# Editing a nanobody against a putative 3-methyladenine DNA glycosylase

The target is a putative 3-methyladenine DNA glycosylase from the Cyanobacteriota/Melainabacteria group.

Target sequence: MPRSGPPVSKKALKPLPKGFFKQDTLAVARQLLGQWLVVPNADQGQPGIFEIVETEAYTQDDPSCHAFNGPKGRGAFLYESPGLAYVYLIYGMYHCLNVVTEPHGRGGAVLFRALAPVWYPGLAVDALTPKTAPAVLRTHGPGRLCKALGITKAGHHGIDLTSSKAPMFLAQSSAGSVPDGQIVVATRIGISKAQDWPWRFYVRQNPWVSVP

Starting nanobody, numbered sequentially along the chain: EVQLVESGGGLVQAGGSLRLFCAASGFTFSDYDMAWLRQAPGKRREWVAYIFHNGLALYADSVRDRFTISRDNAKNTVSLQMNSLKPEDTAIYFCAAKSASRRGPIISRAAYTHWGQGTQVTVSS

Here is the predicted structure of the unmutated complex.
């Protein structure tokens, strides 16, 4: 068997840099659309790759944000280093994944609401819809994506989403951020305050978006 | 004129190796992701391996430990080293190109805009 060594493969799943997450939270929420969330060891060392297709912005001046009353309680984490995962359990049954934004000392986060599969080892994604997808690809909703990818507070809260050594990270996609003309701006879902603020962003006509 | 030209196909005994090559011209190669797909007699064309414009390589489960895709952006080529060949690897192998800016699943055949004519690989038992 001639396994004298395959050619050296040049690869780069390049993490989004920490500087990307130091921007204004609304800018991060928009510019994350079209970028990738990567699970580096989805199956036998091959990565799972998902496109971010729906986000929501939350800032310290927002009465719906955990950081609203300053760096207290669980909201204190949102004032920490940008690029860290903020994961919490809601209703005792659903995890939500966020990335911390803005410089240390300013409270902000972007919630991931939906992902669309780009590649997952061993599974064909070409013919899939959210309704027909296997469990690991049912990423059309904030609780759903956490369940599909095994994201929990214990396993993922506080991980560095800008590190390729983390169990998941945010990466620069081949196509980059979705152009502004392809972004739908909408109100946020499942909040009781600031309900008319247009701080939910999603990719136009993408079937993996949780609520179009 | 856009061209993808495959070479390196042929007849090989089971357990043997072949190296396929695809030469690209008529487009900016470094702006494209490249793939190998194959079509066995009486079967649908299936994805085999994919290489992003920056060199990241991904493989179908059936080949991931036996095949290696690589690209040379200076020479505008993509290659597929196929080791430990089995009779079920018998197929016409196609080189295909997808713009790196095009979104969606990488195995979607509709996303590939440039295709080669194919090269036959036959693995005898």

All structures and binding outcomes here are computed predictions, with no measurements behind them.

## Design 1: S108T

The S108T variant comes out at about parity in predicted affinity. Binder Ser108, in CDR3, only grazes target Asp126, whereas threonine hydrogen-bonds to that residue's backbone. The bond brings no clear benefit, perhaps because it just replaces one to water. The starting design remains the current lead.

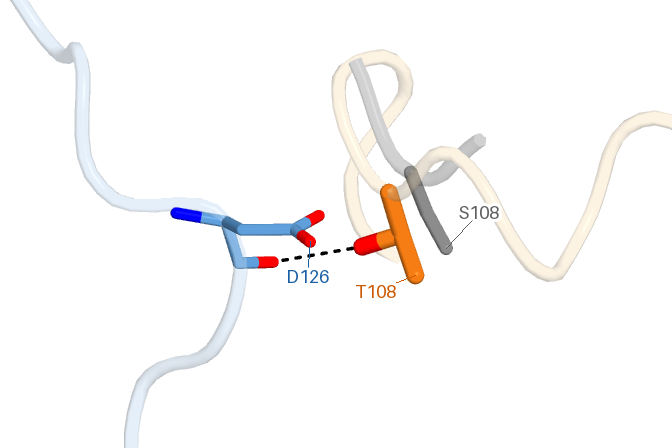
S108T beside target Asp126, with the old side chain gray, the new one orange and the target blue. Throughout, dashed lines are the polar contacts of just the one model drawn; a bond that most other predictions lack is treated as absent in the text.

## Design 2: N54Q

N54Q earns a flag for a possible affinity gain. In CDR2, Asn54 brushes target Lys10 and Lys11, while glutamine, one methylene longer, reaches Lys11, Leu13 and Ser174. These contacts are still faint and don't really explain the improvement. N54Q is carried forward in the current lead.

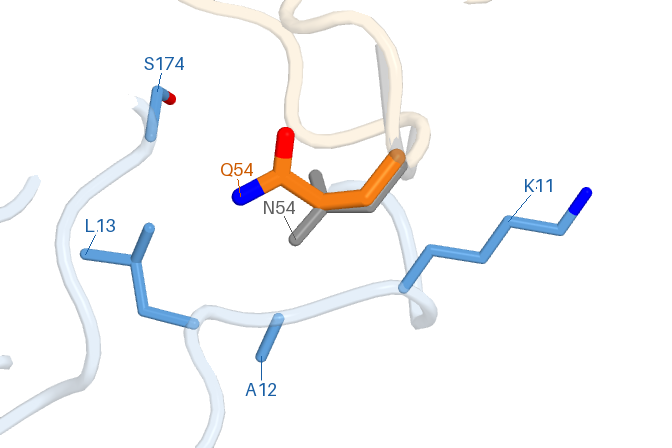
N54Q with target Lys11, Ala12, Leu13 and Ser174.

## Design 3: I107L

Modelled with the target, the I107L variant seems no different as a binder. Ile107 in CDR3 rests against target Trp119, Ala124 and Asp126. Leucine keeps only Trp119, and binder Arg103 loses its hydrogen bond to the backbone of target Gly34. A hydrophobic side chain of similar size apparently suffices, but the edit is not kept.

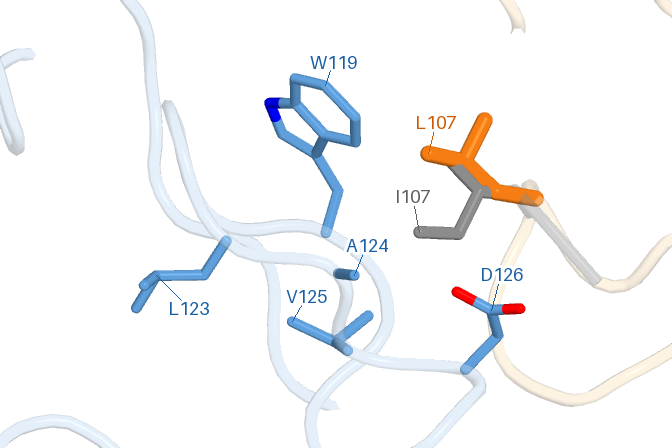
I107L with target Trp119 and Leu123 through Asp126.

## Design 4: A100F

A100F is predicted to leave binding neither stronger nor weaker. Ala100 in CDR3 skims target Ser174 and Ala175. Phenylalanine leans on Ser174 and forms a main-chain hydrogen bond with Ala175. Binder Phe52 and Ile107 also pick up target Leu13 and Val125, respectively, while binder Arg103 loses its bond to target Gly34. The gains and losses may cancel, and the current lead stays.

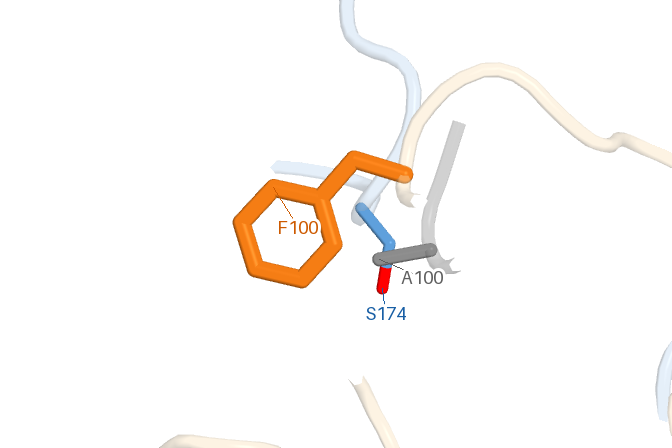
A100F next to target Ser174.

## Design 5: R103F

For R103F, the prediction is a large loss of affinity. Arg103 in CDR3 hydrogen-bonds to the backbone of target Gly34, Gly176 and Ser177 and lies against Ala175 and Val178. Its guanidinium group suits backbone carbonyls, to which a phenyl ring can offer no such bonds. The variant has no reliable placement on the target, suggesting that the arginine is an anchor. The edit is dropped.

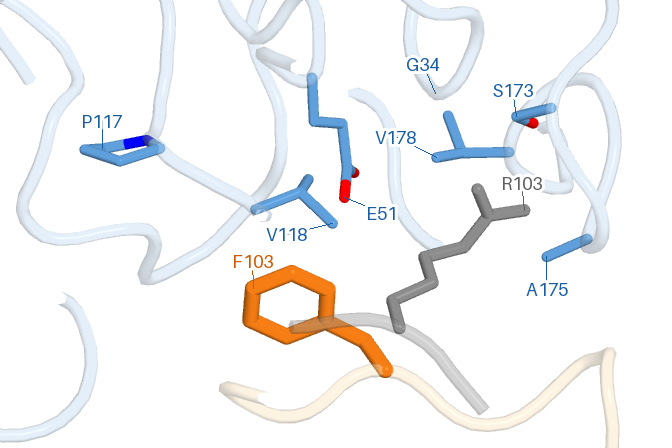
R103F laid onto the earlier design's pose, near target Gly34, Glu51, Ala175 and Val178.

## Design 6: R103Y+S108I

R103Y+S108I is flagged for a steep drop in predicted affinity. In CDR3, tyrosine's hydroxyl is a poor substitute for arginine's network of bonds to the target backbone, and isoleucine puts a bulky hydrocarbon where Ser108 meets target Asp126. The modelled complex is too uncertain to read new contacts from. Losing Arg103 is the likelier cause, given R103F, though S108I may contribute. Neither is kept.

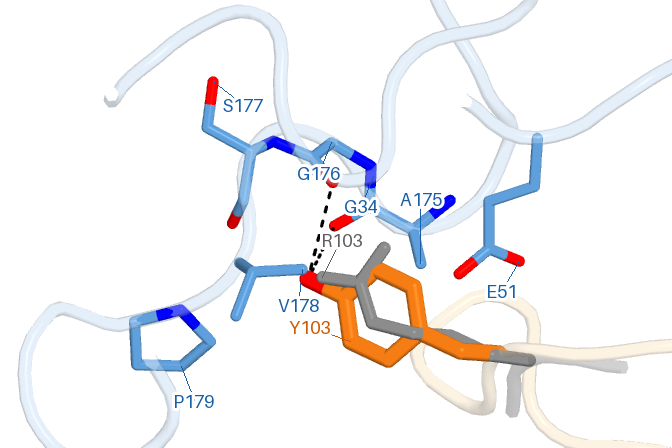
R103Y with target Gly34, Glu51 and Ala175 through Pro179.

## Design 7: D33G

The D33G variant looks like a far weaker binder when modelled with the target. Asp33 in CDR1 makes only glancing contact with target Ser174, yet with glycine no dependable binding geometry emerges. So light a contact can't account for that. Glycine may loosen CDR1 or remove support for neighbouring loops. Asp33 stays.

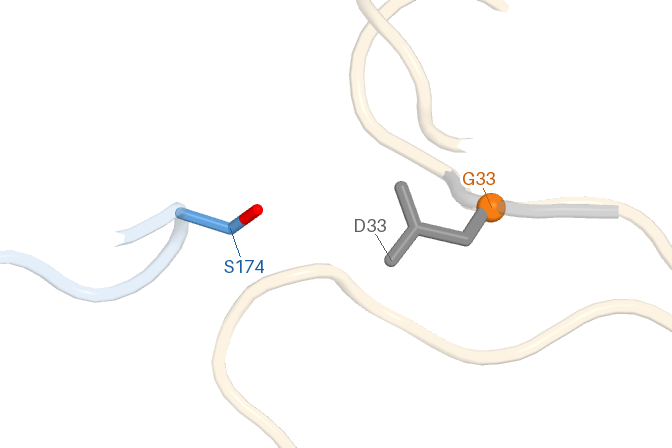
D33G laid onto the earlier design's pose, beside target Ser174.

## Design 8: G104S

G104S is expected to make the nanobody bind much less tightly. Gly104 in CDR3 sits just within reach of target Glu51 and Val118, and serine holds no consistent contact. Nearby, binder Pro105 loses target Val125, and binder Ile106 loses its main-chain hydrogen bond with target Val118. The loop probably needs a backbone shape that glycine adopts more easily, and the edit is discarded.

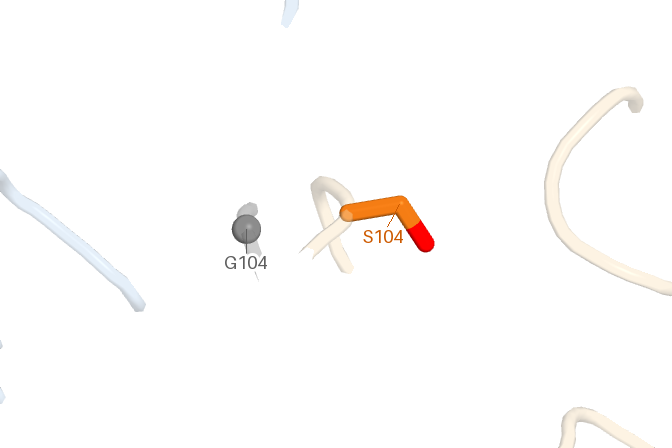
G104S, with no target residue close enough to be drawn.

## Design 9: R103V

R103V gives a large loss in predicted affinity. Valine is short and nonpolar, so it cannot reproduce the CDR3 arginine's bonds to target Gly34, Gly176 and Ser177, and the variant cannot be placed with confidence. Aromatic and aliphatic replacements both fare badly, which points to a need for reach and hydrogen-bond donors. Arg103 stays.

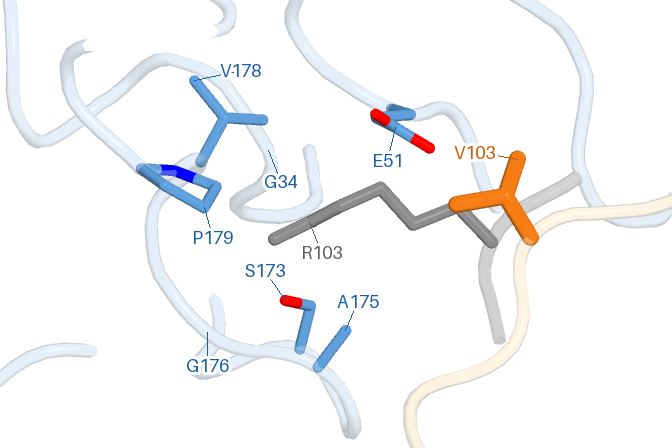
R103V laid onto the earlier design's pose, near target Gly34, Glu51, Gly176 and Val178.

## Design 10: I107K

The flag on I107K is a possible affinity loss, and a large one. Lysine at this CDR3 position still lies against target Trp119 and adds a hydrogen bond to the backbone of Leu123, but gives up Ala124 and Asp126. Leucine sheds those same contacts harmlessly, so the likelier problem is a charge in a largely hydrophobic patch. The current lead is unchanged.

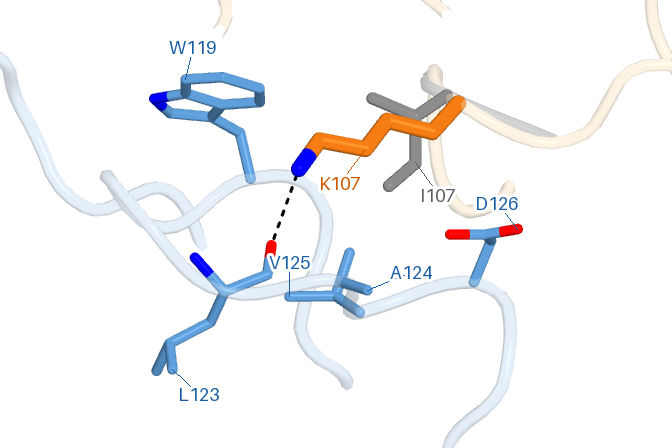
I107K with target Trp119 and Leu123 through Asp126.

## Design 11: L56F+Y59H

In the modelled complex, L56F+Y59H seems to bind about as well as the current lead. Both edits are in CDR2. Leu56 touches target Leu13, and the larger phenylalanine adds Ala12 and Pro47. Tyr59 has a backbone hydrogen bond to target Gln46, which histidine trades for a faint touch on Trp119. Binder His53 also gains a bond to the backbone of target Ser174. The edits could be individually neutral or offsetting, and neither is adopted.

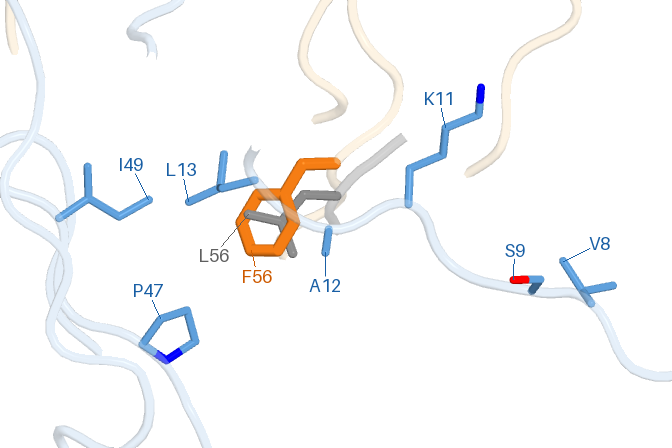
L56F among target residues including Ala12, Leu13, Pro47 and Ile49.

## Design 12: H53N+I107K

H53N+I107K renders the nanobody a far weaker predicted binder. It replaces the CDR2 histidine that leans on target Ser174 and the CDR3 isoleucine that covers target Trp119, Ala124 and Asp126. No trustworthy pose results. I107K is damaging enough alone, so this says little about H53N. Both are dropped.

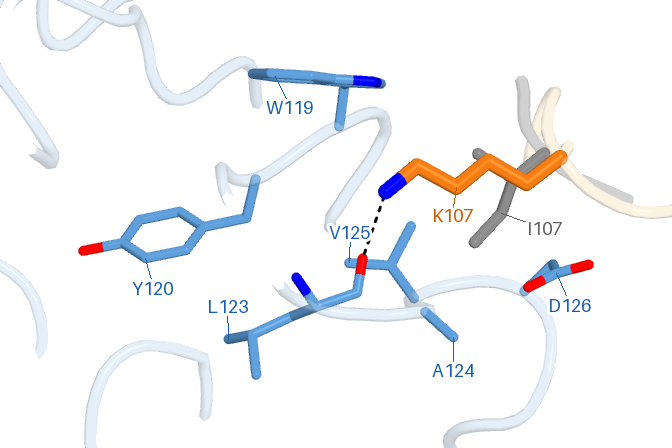
I107K with target Trp119, Tyr120 and Leu123 through Asp126.

## Design 13: Y59Q+P105K

With Y59Q+P105K, predicted affinity falls sharply. In CDR2, Gln59 loses the backbone bond to target Gln46 and only grazes Trp119. In CDR3, Pro105 sits against target Val125 and Asp126, while lysine retains just Asp126.

The whole pose shifts. Binder Asp33, Phe52 and His53 gain contacts with target Ser174, but binder Phe52 and Leu58 leave target Ile49 and Pro47, respectively, and the main-chain bond from binder Ile106 to target Val118 breaks. Either edit could be responsible, and neither is kept.

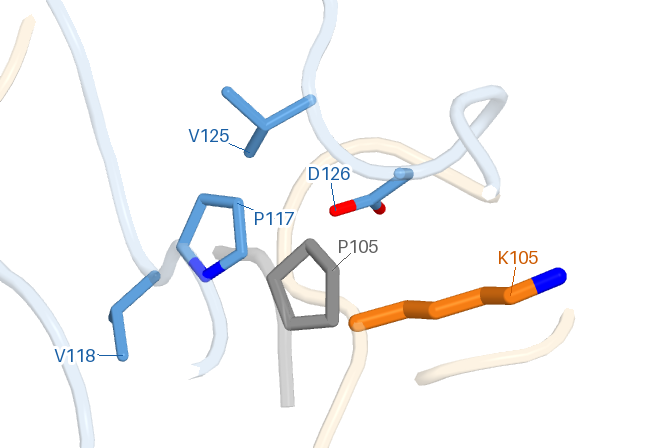
P105K with target Pro117, Val118, Val125 and Asp126.

## Design 14: L56V

L56V is flagged as a gain in predicted affinity. Although smaller than leucine, valine at this CDR2 position contacts target Lys11 as well as Leu13. Binder Phe52 also reaches target Leu13, while binder Ile107 slips off target Trp119. A compact side chain may let CDR2 settle better against this target loop. L56V joins N54Q in the current lead.

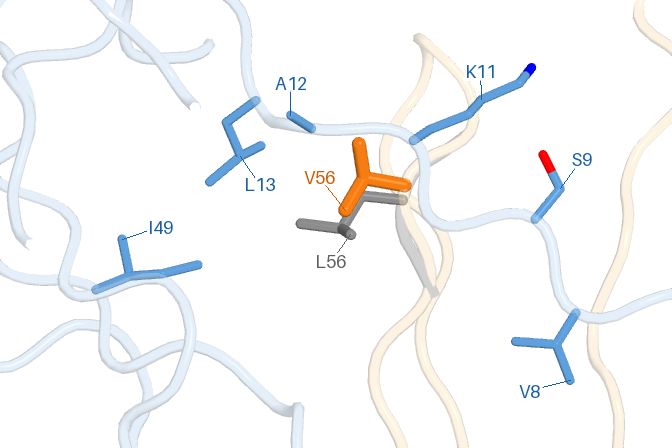
L56V among target residues including Lys11, Ala12, Leu13 and Ile49.

## Design 15: L58I

The L58I variant appears to be a weaker binder in the model. Both isomers contact target Pro47 and Trp119 from CDR2, so the differences show up elsewhere: binder Phe52 loses target Leu13, and the binder's framework Arg64 no longer rests on target Gln46. Branching closer to the backbone may nudge these residues out of place. Leu58 stays.

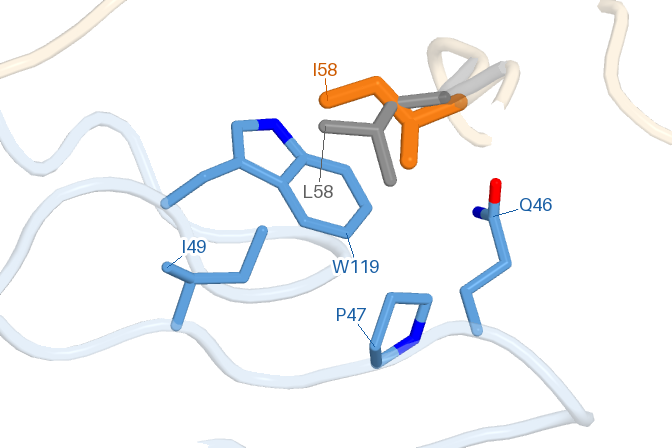
L58I with target Gln46, Pro47, Ile49 and Trp119.

## Design 16: V56I+Y59L

V56I+Y59L is computed to weaken binding greatly. In CDR2, Ile56 adds target Ala12 to valine's Lys11 and Leu13. Leu59 contacts target Pro6 and lacks tyrosine's backbone bond to Gln46, and binder Phe52 loses target Leu13. It is tempting to blame the missing bond, but L56F+Y59H loses it at no net cost, so the cause is unresolved. The current lead stands.

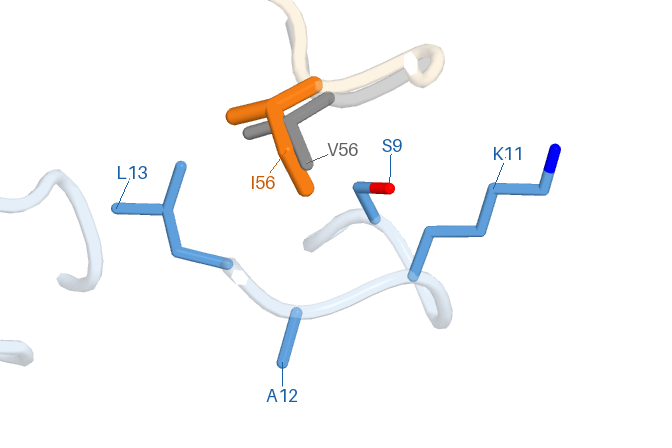
V56I with target Ser9, Lys11, Ala12 and Leu13.

## Design 17: S101T+P105L

S101T+P105L yields a gain in predicted affinity. In CDR3, threonine's extra methyl group appears to firm up Ser101's slight contact with target Ala175. Where Pro105 meets target Val125 and Asp126, leucine spreads across Pro117, Val118, Leu123, Asp126 and Leu128, a mostly nonpolar surface that suits it.

Binder Ile107 gains target Trp119 and Leu123, and binder Arg64 forms a salt bridge with target Asp43. In exchange, binder Phe52, Arg64 and Ser108 lose packing against target Leu13, Gln44 and Asp126, respectively. Neither edit is tested alone, so the credit belongs to the pair, and both enter the current lead.

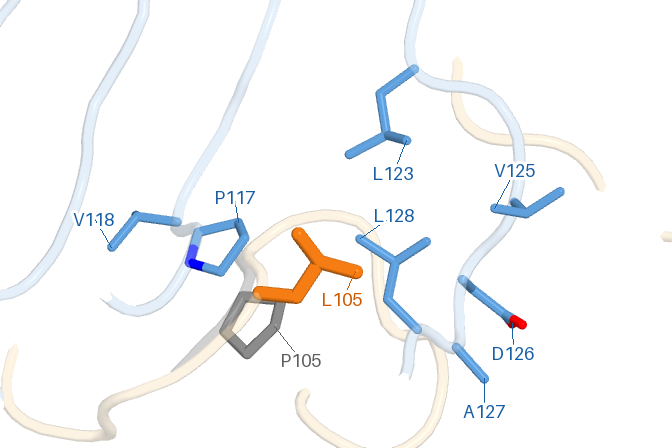
P105L among target residues including Pro117, Val118, Leu123 and Leu128.

## Design 18: Q54W+T101I

Q54W+T101I draws a flag for a possible affinity loss. In CDR2, Gln54 only brushes target Lys11 and Leu13, whereas tryptophan presses against Trp36 and Ser174. In CDR3, Ile101 keeps threonine's contact with target Ala175. However, binder His53 loses its hydrogen bond to target Ser174, and binder Val56 loses target Leu13. The indole may crowd its neighbours, though T101I could also matter. Neither is kept.

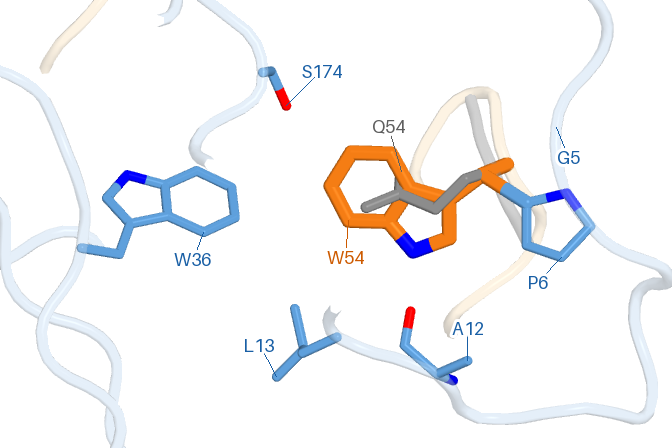
Q54W among target residues including Leu13, Trp36 and Ser174.

## The final design: N54Q+L56V+S101T+P105L

Design 17 is the best overall. It is predicted to bind far better than the starting nanobody, and its interface is modelled with confidence.

Final sequence: EVQLVESGGGLVQAGGSLRLFCAASGFTFSDYDMAWLRQAPGKRREWVAYIFHQGVALYADSVRDRFTISRDNAKNTVSLQMNSLKPEDTAIYFCAAKSATRRGLIISRAAYTHWGQGTQVTVSS

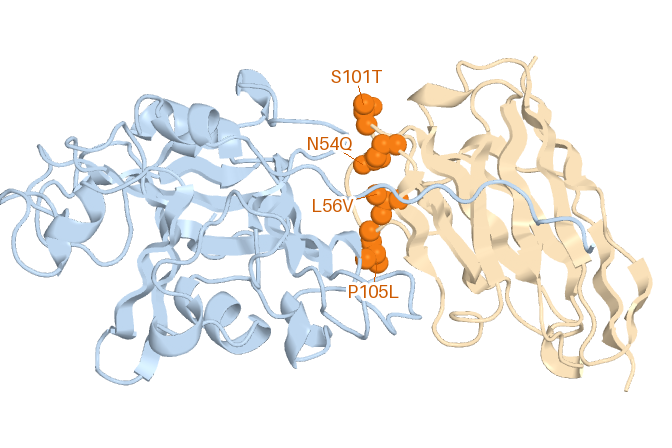
The final complex, with the target pale blue, the binder pale orange and the N54Q, L56V, S101T and P105L side chains as orange spheres.

## What this target wants from a binder

The predictions favor a CDR3 anchored by Arg103, which bonds to the backbone of target Gly34, Gly176 and Ser177 and pairs with Glu51. Binder Gly104 seems to help Ile106 keep its main-chain bond to target Val118. The target stretch from Pro117 to Leu128 suits aliphatic side chains at binder positions 105 to 107, with Leu105 favored in combination with Thr101. Binder Arg109 supplies a salt bridge to target Asp126.

In CDR2, they favor glutamine at 54, a compact valine at 56 and leucine at 58, which joins framework Trp47 against target Trp119. Binder Phe52 covers target Trp36 and Ile49, and Arg64 engages target Asp43, Gln44 and Gln46. Keeping binder Tyr59 is prudent, although it is only ever changed alongside another residue.

They argue against replacing binder Arg103 or Gly104, putting glycine at 33 or lysine at 107, and swapping Leu58 for isoleucine. Nor do they reward bulk for its own sake: designs with a new aromatic ring at binder position 54, 56 or 100 add local contacts without improving predicted binding.